Student: What is the target, and where is its site?

Tutor: It is phosphopantetheine adenylyltransferase from Chromobacterium violaceum, an enzyme of coenzyme A synthesis. The site spans a helical surface and neighbouring loops and strands.

Student: The target sequence is: MKRAVYAGSFDPVTNGHLWMIREAVELFDELIVAVGVNPDKHCTFSVDERVALLREVTSGFSKLRVDVFENQFLVNYAQSVGANYIVRGIRTASDYEYERTMRYINSDLHPDITTLFLLPPREYAEVSSTMVKGLIGPRGWEGVIRQYLPEPVYRKMLSMYSEQ

Our starting minibinder is: DEDEELKKRLKRLLPEFAYLVDIYKEAKEDGDDEMADYVQEAIQYAFALIMKLASKLKKSNPEEAKEIIKEAAKILGSNSGELVLDFMRNN

Predicted complex (target, then binder):
């Protein structure tokens, strides 16, 4: 059984995340899409909202489940669910330096967990929850963000921001 | 022998911990909040590991353990005030 974890805040899930999920789900026997909860971080969507959106946009995948983890480090979570793989997107030199550093730190604690990197195509590499949220406000923003979001997420963003 | 292994591990970890803090600062300066959040979690993990190993070393070599803890705290620094406050709350 090759089980992998793809972790993030997913606040909200974007087309960039969805690309990662689509690619990763085909590489493993099971993919866990894990929502990380940090009580010190302000998130736009509640944990329940983020999980619900993730489940809706991933409902067509048979080898995937959505989970939540809180108050534990990603490598410890991965071990607890029997995952030997962590999947990450890599876009920049800083992403590489971070992952190299984490490999050195983790080798002393969890040497049996392998991190796999995917290089998103250009159209997805710059798509992030923060980028999408930063586009909200100027006239016409509704049309601009549509291209970066799965349809259920887009509708949720409209309901949240258009009436304010 | 165990003390030497603990010291060896701590000497390898401290530079990597410092590098994580540098990556965090760069991410914040660049406005890359997703990277900053991700690295912040890794910093908490690395700091907790350093504290765990230093606590074990303290039993037989308390002065060296104190120096290591001071060095880790210095790496976090006042420039990382939000990060330090988060670590204090989570300990």
């Amino acid at each position: 059984m090759k089980r992998a974890v793809y972790a993030g805040s997913f606040d909200p899930v974007t087309n960039g995340h969805l690309w990662m999920i689509r690619e990763a789900v085909e590489l493993f026997d099971e993919l866990i899409v894990a929502v990380g909860v940090n009580p010190d971080k302000h998130c736009t969507f509640s944990v329940d909202e983020r999980v619900a959106l993730l489940r809706e946009v991933t409902s067509g995948f048979s080898k995937l489940r959505v989970d939540v983890f809180e108050n534990q480090f990603l490598v410890n979570y991965a071990q607890s669910v029997g995952a030997n793989y962590i999947v990450r997107g890599i876009r920049t030199a800083s992403d590489y330096e971070y992952e190299r550093t984490m490999r050195y730190i983790n080798s002393d604690l969890h040497p049996d967990i392998t991190t796999l990197f995917l290089l998103p195509p250009r159209e997805y590499a710059e798509v992030s929850s923060t980028m999408v949220k930063g586009l909200i406000g100027p006239r016409g923003w509704e049309g601009v963000i549509r291209q970066y979001l799965p349809e259920p997420v887009y509708r949720k963003m409209l309901s949240m921001y258009s009436e304010q | 022998d165990e003390d030497e292994e603990l010291k060896k591990r701590l000497k390898r970890l401290l530079p990597e911990f410092a590098y994580l803090v540098d990556i965090y600062k760069e991410a914040k300066e660049d406005g890359d909040d997703e990277m900053a959040d991700y690295v912040q979690e890794a910093i908490q993990y690395a700091f907790a590991l350093i504290m765990k190993l230093a606590s074990k070393l303290k039993k037989s070599n308390p002065e060296e353990a104190k120096e290591i803890i001071k060095e880790a705290a210095k790496i976090l620094g006042s420039n990382s005030g939000e990060l330090v406050l988060d670590f204090m709350r989570n300990n």

Tutor: All structures and outcomes here are computed, with no experimental confirmation. Each step changes the binder and is compared with the reference, the best design so far.

Student: We begin with R9H in helix 1, plus M35K and Y45L in helix 2. The start has no reliable pose to show contacts. Would this variant hurt the binder's grip?

Tutor: No, it is predicted to improve it greatly, and becomes the reference. His9 hydrogen-bonds to target Asp108, Lys35 lies against target Tyr98, and Leu45 meets target Phe73 and Leu109. Leucine may fit that greasy patch better than tyrosine, but no single change can claim the credit.

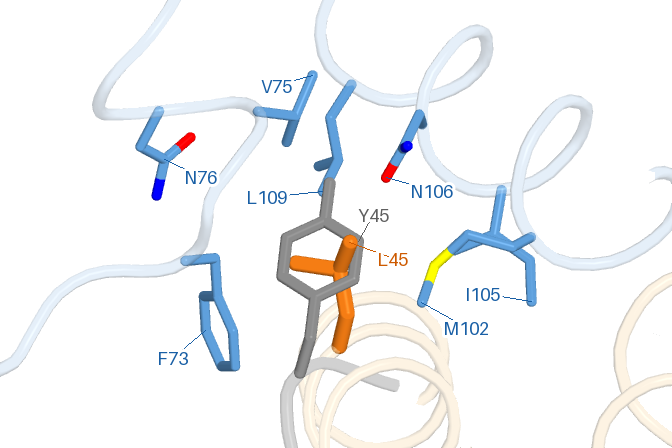
Y45L near target Phe73, Ile105 and Leu109, with the old side chain gray, the new one orange and target residues blue. These views use one predicted model apiece and draw its polar contacts as dashes; the description keeps to bonds found in a majority of the models.

Student: Ile23, in helix 1, rests on target Tyr98. Up, down, or flat: binding after I23V?

Tutor: Up, in the prediction, so we keep it. Val23 touches the same ring. A shorter side chain may fit more comfortably, though the contacts don't show why.

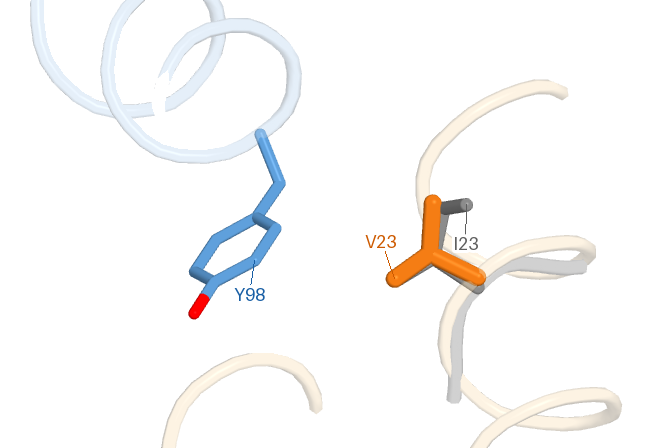
I23V beside target Tyr98.

Student: Next come H9Q, L20E, E34I and E41Q. His9 bonds to target Asp108, Leu20 touches target Thr101, and Glu34 grazes target Ser128 through Thr130. Glu41 contacts target Phe73 and hydrogen-bonds to the Leu74 backbone. Would this variant be preferred?

Tutor: No, the reference is predicted to bind far better. The variant has no dependable pose. Putting a charge in place of Leu20 may be costly, but that change isn't isolated.

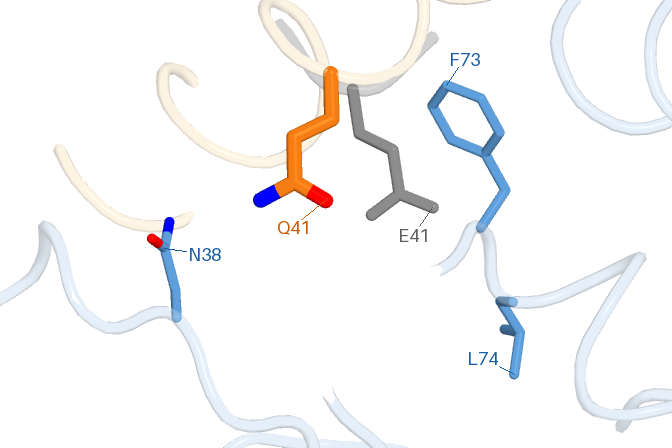
E41Q, laid onto the earlier pose, near target Phe73 and Leu74.

Student: Phe17 has no steady contact, Glu41 is as before, and Leu45 touches target Phe73, Ile105 and Leu109. Verdict on F17Q, E41Q and L45V?

Tutor: Neutral in the model, so the reference stays. Gln17 makes no lasting contact, Val45 loses Leu109, and Gln41 keeps both of glutamate's contacts. The backbone bond apparently needs no negative charge.

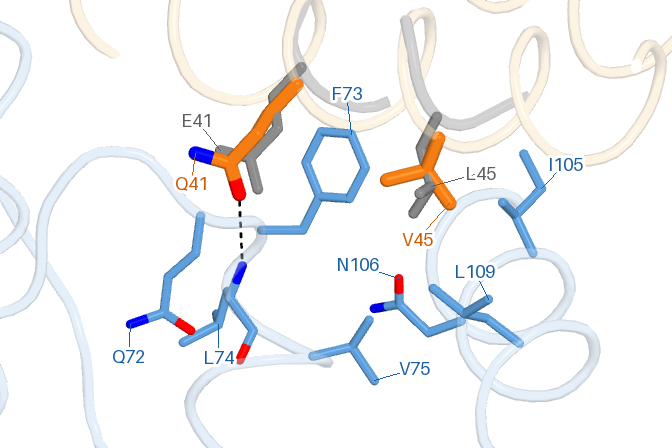
L45V and E41Q near target Phe73, Leu74, Ile105 and Leu109.

Student: Would L20F, K35E, V39F and E41N hurt the grip? Leu20 sits on target Thr101, Lys35 and Val39 on target Tyr98, and Glu41 by target Phe73 and Leu74.

Tutor: Yes, predicted binding weakens sharply, and no convincing pose remains. Two new rings could crowd the target helix, and asparagine may be too short for the backbone bond.

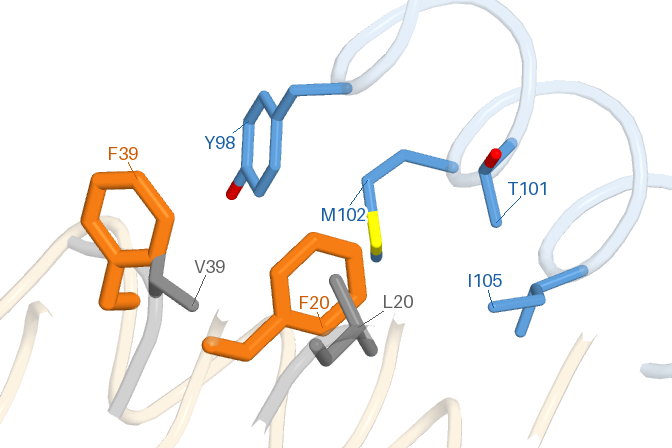
L20F and V39F near target Tyr98, Thr101, Met102 and Ile105.

Student: Take R12E, V23I, Y38L and E41I. Arg12 has no steady partner, while Val23 and Glu41 sit as before. Tyr38 contacts target Arg88, Tyr98, Glu99 and Met102, hydrogen-bonding to Glu99. Up, down, or flat?

Tutor: Far down, by prediction, with the pose unresolved. Leucine and isoleucine side chains cannot hydrogen-bond, which may matter at 38 and 41, and V23I undoes an earlier gain.

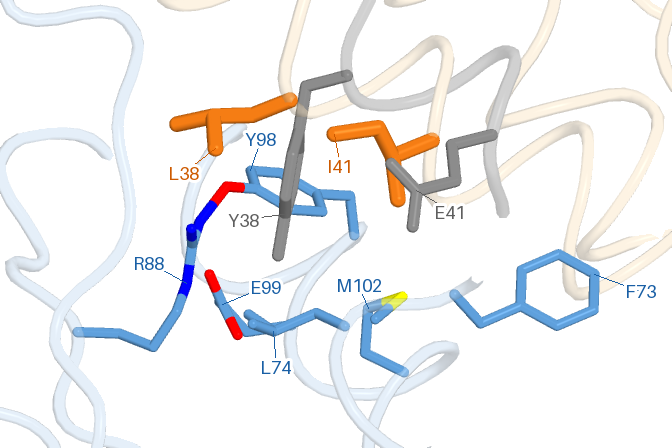
Y38L and E41I near target Phe73, Leu74, Arg88 and Glu99.

Student: In helix 2, Ala42 touches target Met102, and Leu49 touches target Asp108. Would A42G with L49V be preferred?

Tutor: Yes, it is expected to bind better, and becomes the reference. Gly42 only brushes Met102 and Ile105, Val49 keeps Asp108, and binder Leu20 now reaches Met102 and Ile105. Less bulk may let the helices settle closer.

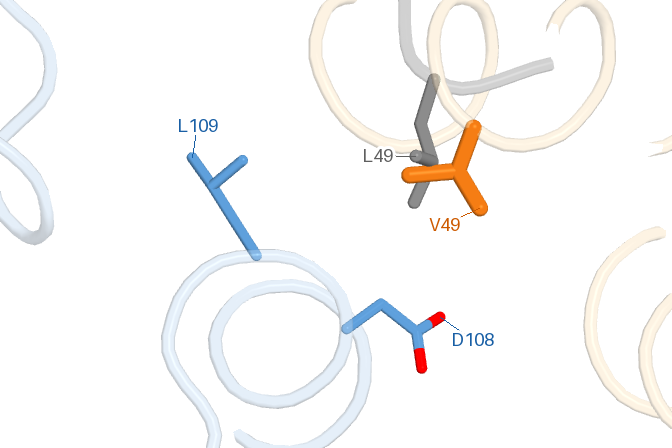
L49V near target Asp108 and Leu109.

Student: Tyr19 lies on target Glu97, Tyr98 and Thr101, hydrogen-bonding to the Tyr98 backbone. Leu20 covers target Thr101, Met102 and Ile105, and Val39 meets Tyr98. Verdict on Y19F, L20T and V39L?

Tutor: Strongly detrimental in the model. Phe19 keeps the packing without the bond, and Leu39 still meets Tyr98, but Thr20 only skims Thr101 and Ile105. Binder Glu16 also sits near target Asp108, a like charge. Lost hydrophobic packing at 20 is a plausible cause.

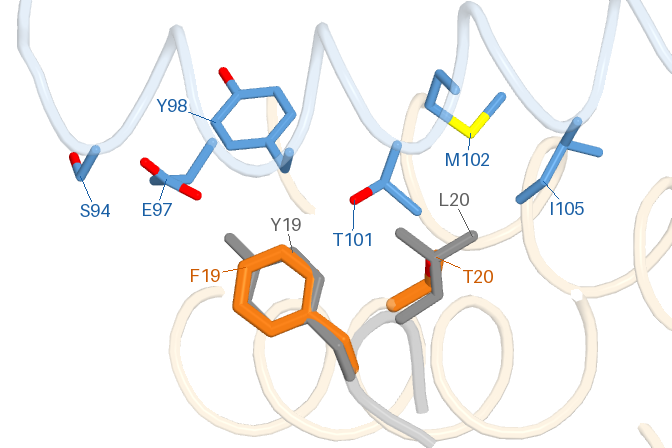
Y19F and L20T near target Glu97, Tyr98, Thr101 and Ile105.

Student: Leu13 grazes target Ile105 and Asp108, and Tyr19 sits as just described. Would L13R with Y19W hurt the grip?

Tutor: Yes, predicted binding weakens. Arg13 gains a salt bridge to Asp108 and a hydrogen bond to the backbone of target Tyr104. Trp19 keeps the packing but not the bond, and binder Leu20 loses Met102 and Ile105. The polar gains seemingly don't repay those losses.

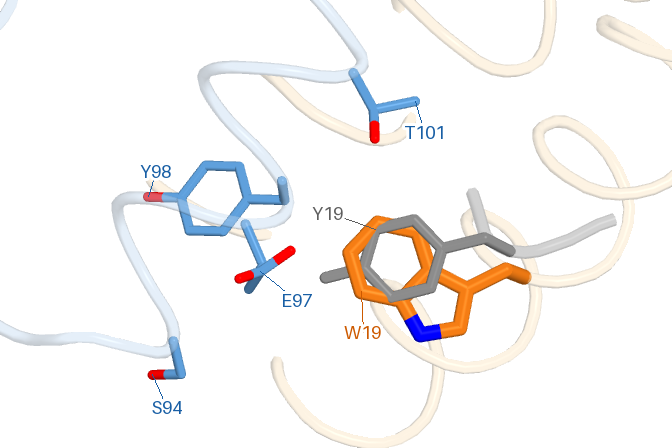
Y19W near target Glu97, Tyr98 and Thr101.

Student: Now E16W, E34L, G42I and L45Y. Glu16 touches target Thr101 and Tyr104, and Glu34 bonds to the backbone of target Ser9. Gly42 brushes target Met102 and Ile105, and Leu45 meets target Phe73, Ile105 and Leu109. Up, down, or flat?

Tutor: Steeply down in the prediction, with no trustworthy pose. Added bulk at 16, 42 and 45 may hold the binder off the surface.

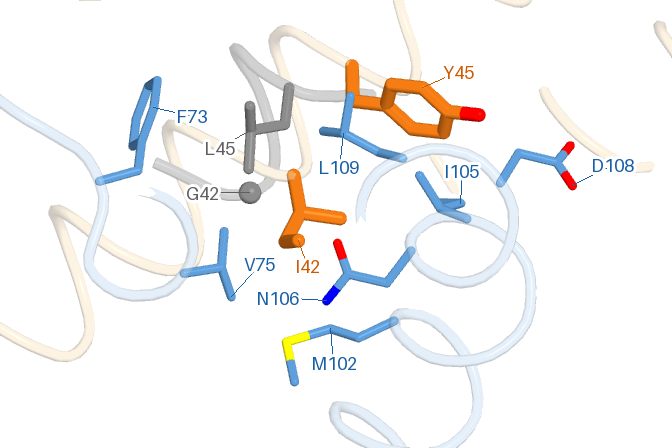
L45Y and G42I near target Phe73, Met102, Ile105 and Leu109.

Student: Would Y19F alone be preferred, given Tyr19's packing and its bond to the backbone of target Tyr98?

Tutor: No, neither is predicted to bind better, so Tyr19 stays. Phe19 still lies on target Glu97, Tyr98 and Thr101. The hydroxyl looks dispensable, which points to L20T or V39L in that earlier loss.

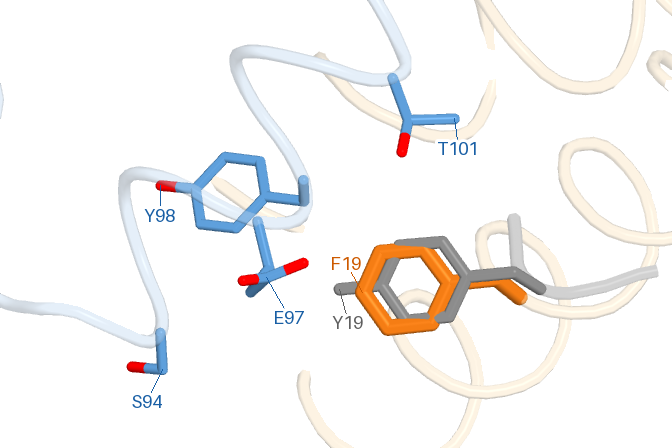
Y19F near target Glu97, Tyr98 and Thr101.

Student: Val39 touches target Tyr98, and Gly42 skims target Met102 and Ile105. Verdict on V39Y and G42L?

Tutor: Heavily detrimental, as modelled, and the pose becomes uncertain. Both enlarge side chains facing the target helix, where there is probably little room.

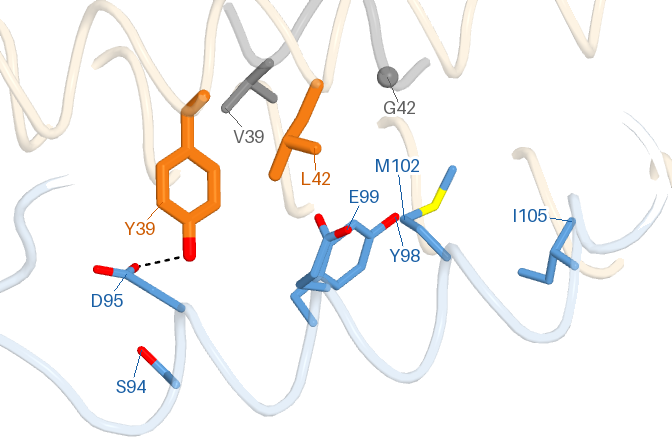
V39Y and G42L near target Tyr98, Met102 and Ile105.

Student: Ala48, in helix 2, has no steady contact. Would A48V hurt the grip?

Tutor: No, predicted binding holds steady, and the reference stays. Val48 finds no lasting partner either.

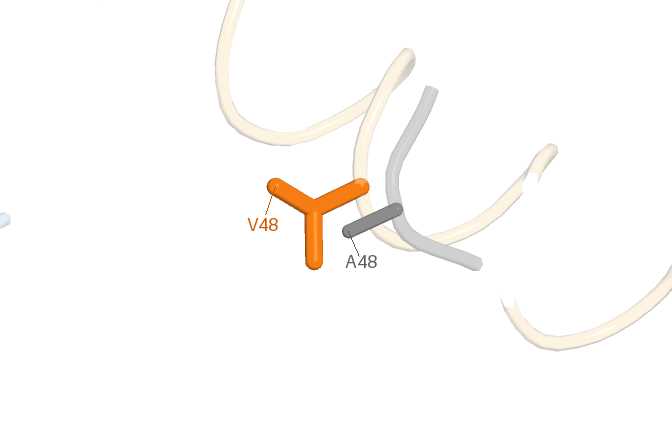
A48V, with no target residue close enough to draw.

Student: Glu34 bonds to the backbone of target Ser9. Glu41 touches target Phe73 and Leu74, bonding to the latter's backbone. Up, down, or flat after E34H and E41L?

Tutor: Far down, in the model. His34 merely grazes target Lys41 and Thr130, and Leu41 hardly reaches Phe73. Both backbone bonds disappear, a likely reason for the drop.

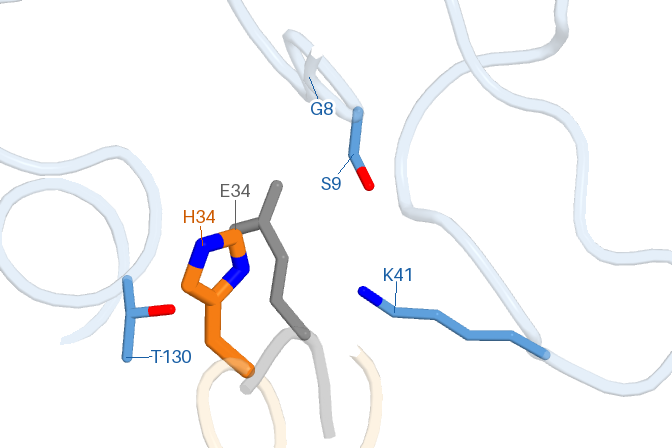
E34H near target Gly8, Ser9, Lys41 and Thr130.

Student: Consider K8A, Y19F, L45V and A48V. Lys8 and Ala48 lack steady contacts, Tyr19 holds its usual place by target Tyr98, and Leu45 meets target Phe73, Ile105 and Leu109. Would this variant be preferred?

Tutor: Yes, it is predicted to bind better, and all four carry forward. Ala8 has no steady contact, while Phe19 and Val45 keep their packing partners. Val48 and binder Phe87, in helix 4, now reach Phe73, although binder Asp86 nears the like-charged target Asp40. Y19F and A48V were each neutral alone, so the gain may come from combined packing around Phe73.

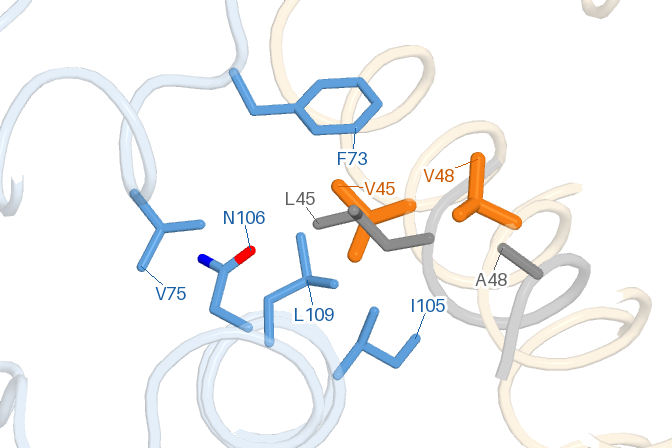
L45V and A48V near target Phe73, Ile105 and Leu109.

Student: Glu34 now just brushes target Gly8 and Ser9, Glu41 holds target Phe73 and the Leu74 backbone, and Ile50 has no steady partner. Verdict on E34D, E41Q and I50M?

Tutor: Neutral by prediction, so none is kept. Asp34 gains a hydrogen bond to Ser9 and a salt bridge to target Lys41. Gln41 keeps only the backbone bond, and Met50 finds no partner. Binder Asp37 loses packing on Lys41, and binder Tyr38 loses its bond to target Arg88 and packing on Tyr98. Gains and losses may cancel.

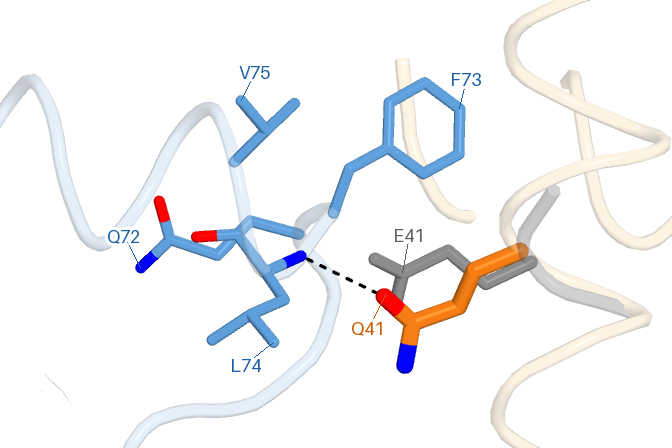
E41Q near target Gln72, Phe73 and Leu74.

Student: Would E41Q alone hurt the grip, given Glu41's contacts with target Phe73 and Leu74?

Tutor: No, binding is expected to hold steady, and Glu41 stays. Gln41 keeps both contacts. Binder Tyr38 loses its bonds to target Arg88 and Glu99 and its packing on Tyr98, at no apparent cost, which the contacts don't explain.

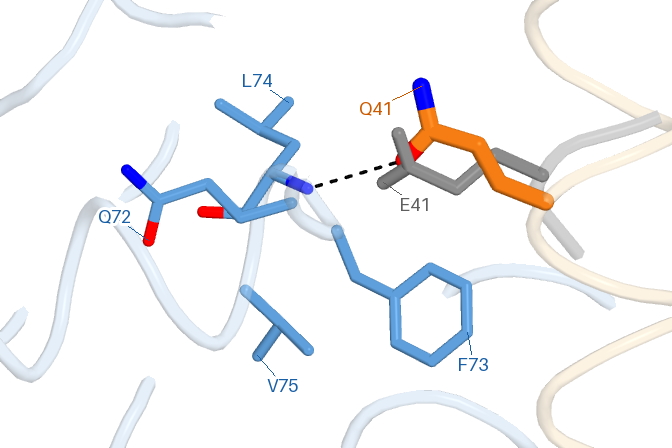
E41Q beside target Phe73, Leu74 and Val75.

Student: Which design is best overall?

Tutor: The one completed by K8A, Y19F, L45V and A48V. It has a confident modelled interface and is predicted to bind far better than the start: DEDEELKAHLKRLLPEFAFLVDVYKEAKEDGDDEKADYVQEGIQVAFVVIMKLASKLKKSNPEEAKEIIKEAAKILGSNSGELVLDFMRNN

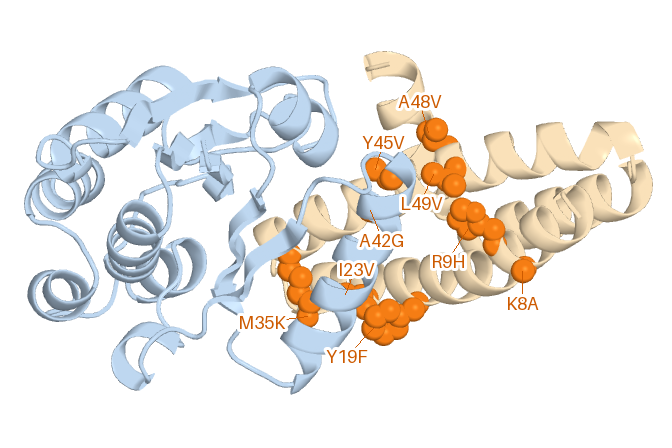
The final complex, with the target pale blue, the binder pale orange and side chains that differ from the start as orange spheres.

Student: So what does this target want from a binder?

Tutor: The predictions favor compact hydrophobic packing. Around target Tyr98, that means phenylalanine or tyrosine at binder position 19 and valines at 23 and 39. Leu20 covers target Thr101, Met102 and Ile105, and small Gly42 seems to leave room there. Valines at 45, 48 and 49, with Phe87, cover the stretch from target Phe73 to Leu109.

The favored design also has polar contacts: His9 to target Asp108, Asp37 to target Lys41, and Tyr38 to target Arg88 and Glu99. Position 41 takes glutamate or glutamine, either of which reaches the backbone of target Leu74.

The predictions argue against more bulk at 39 or 42, replacing Leu20, or a nonpolar side chain at 41, though each was seen only alongside other changes. A new salt bridge does not ensure better predicted binding when packing is lost elsewhere.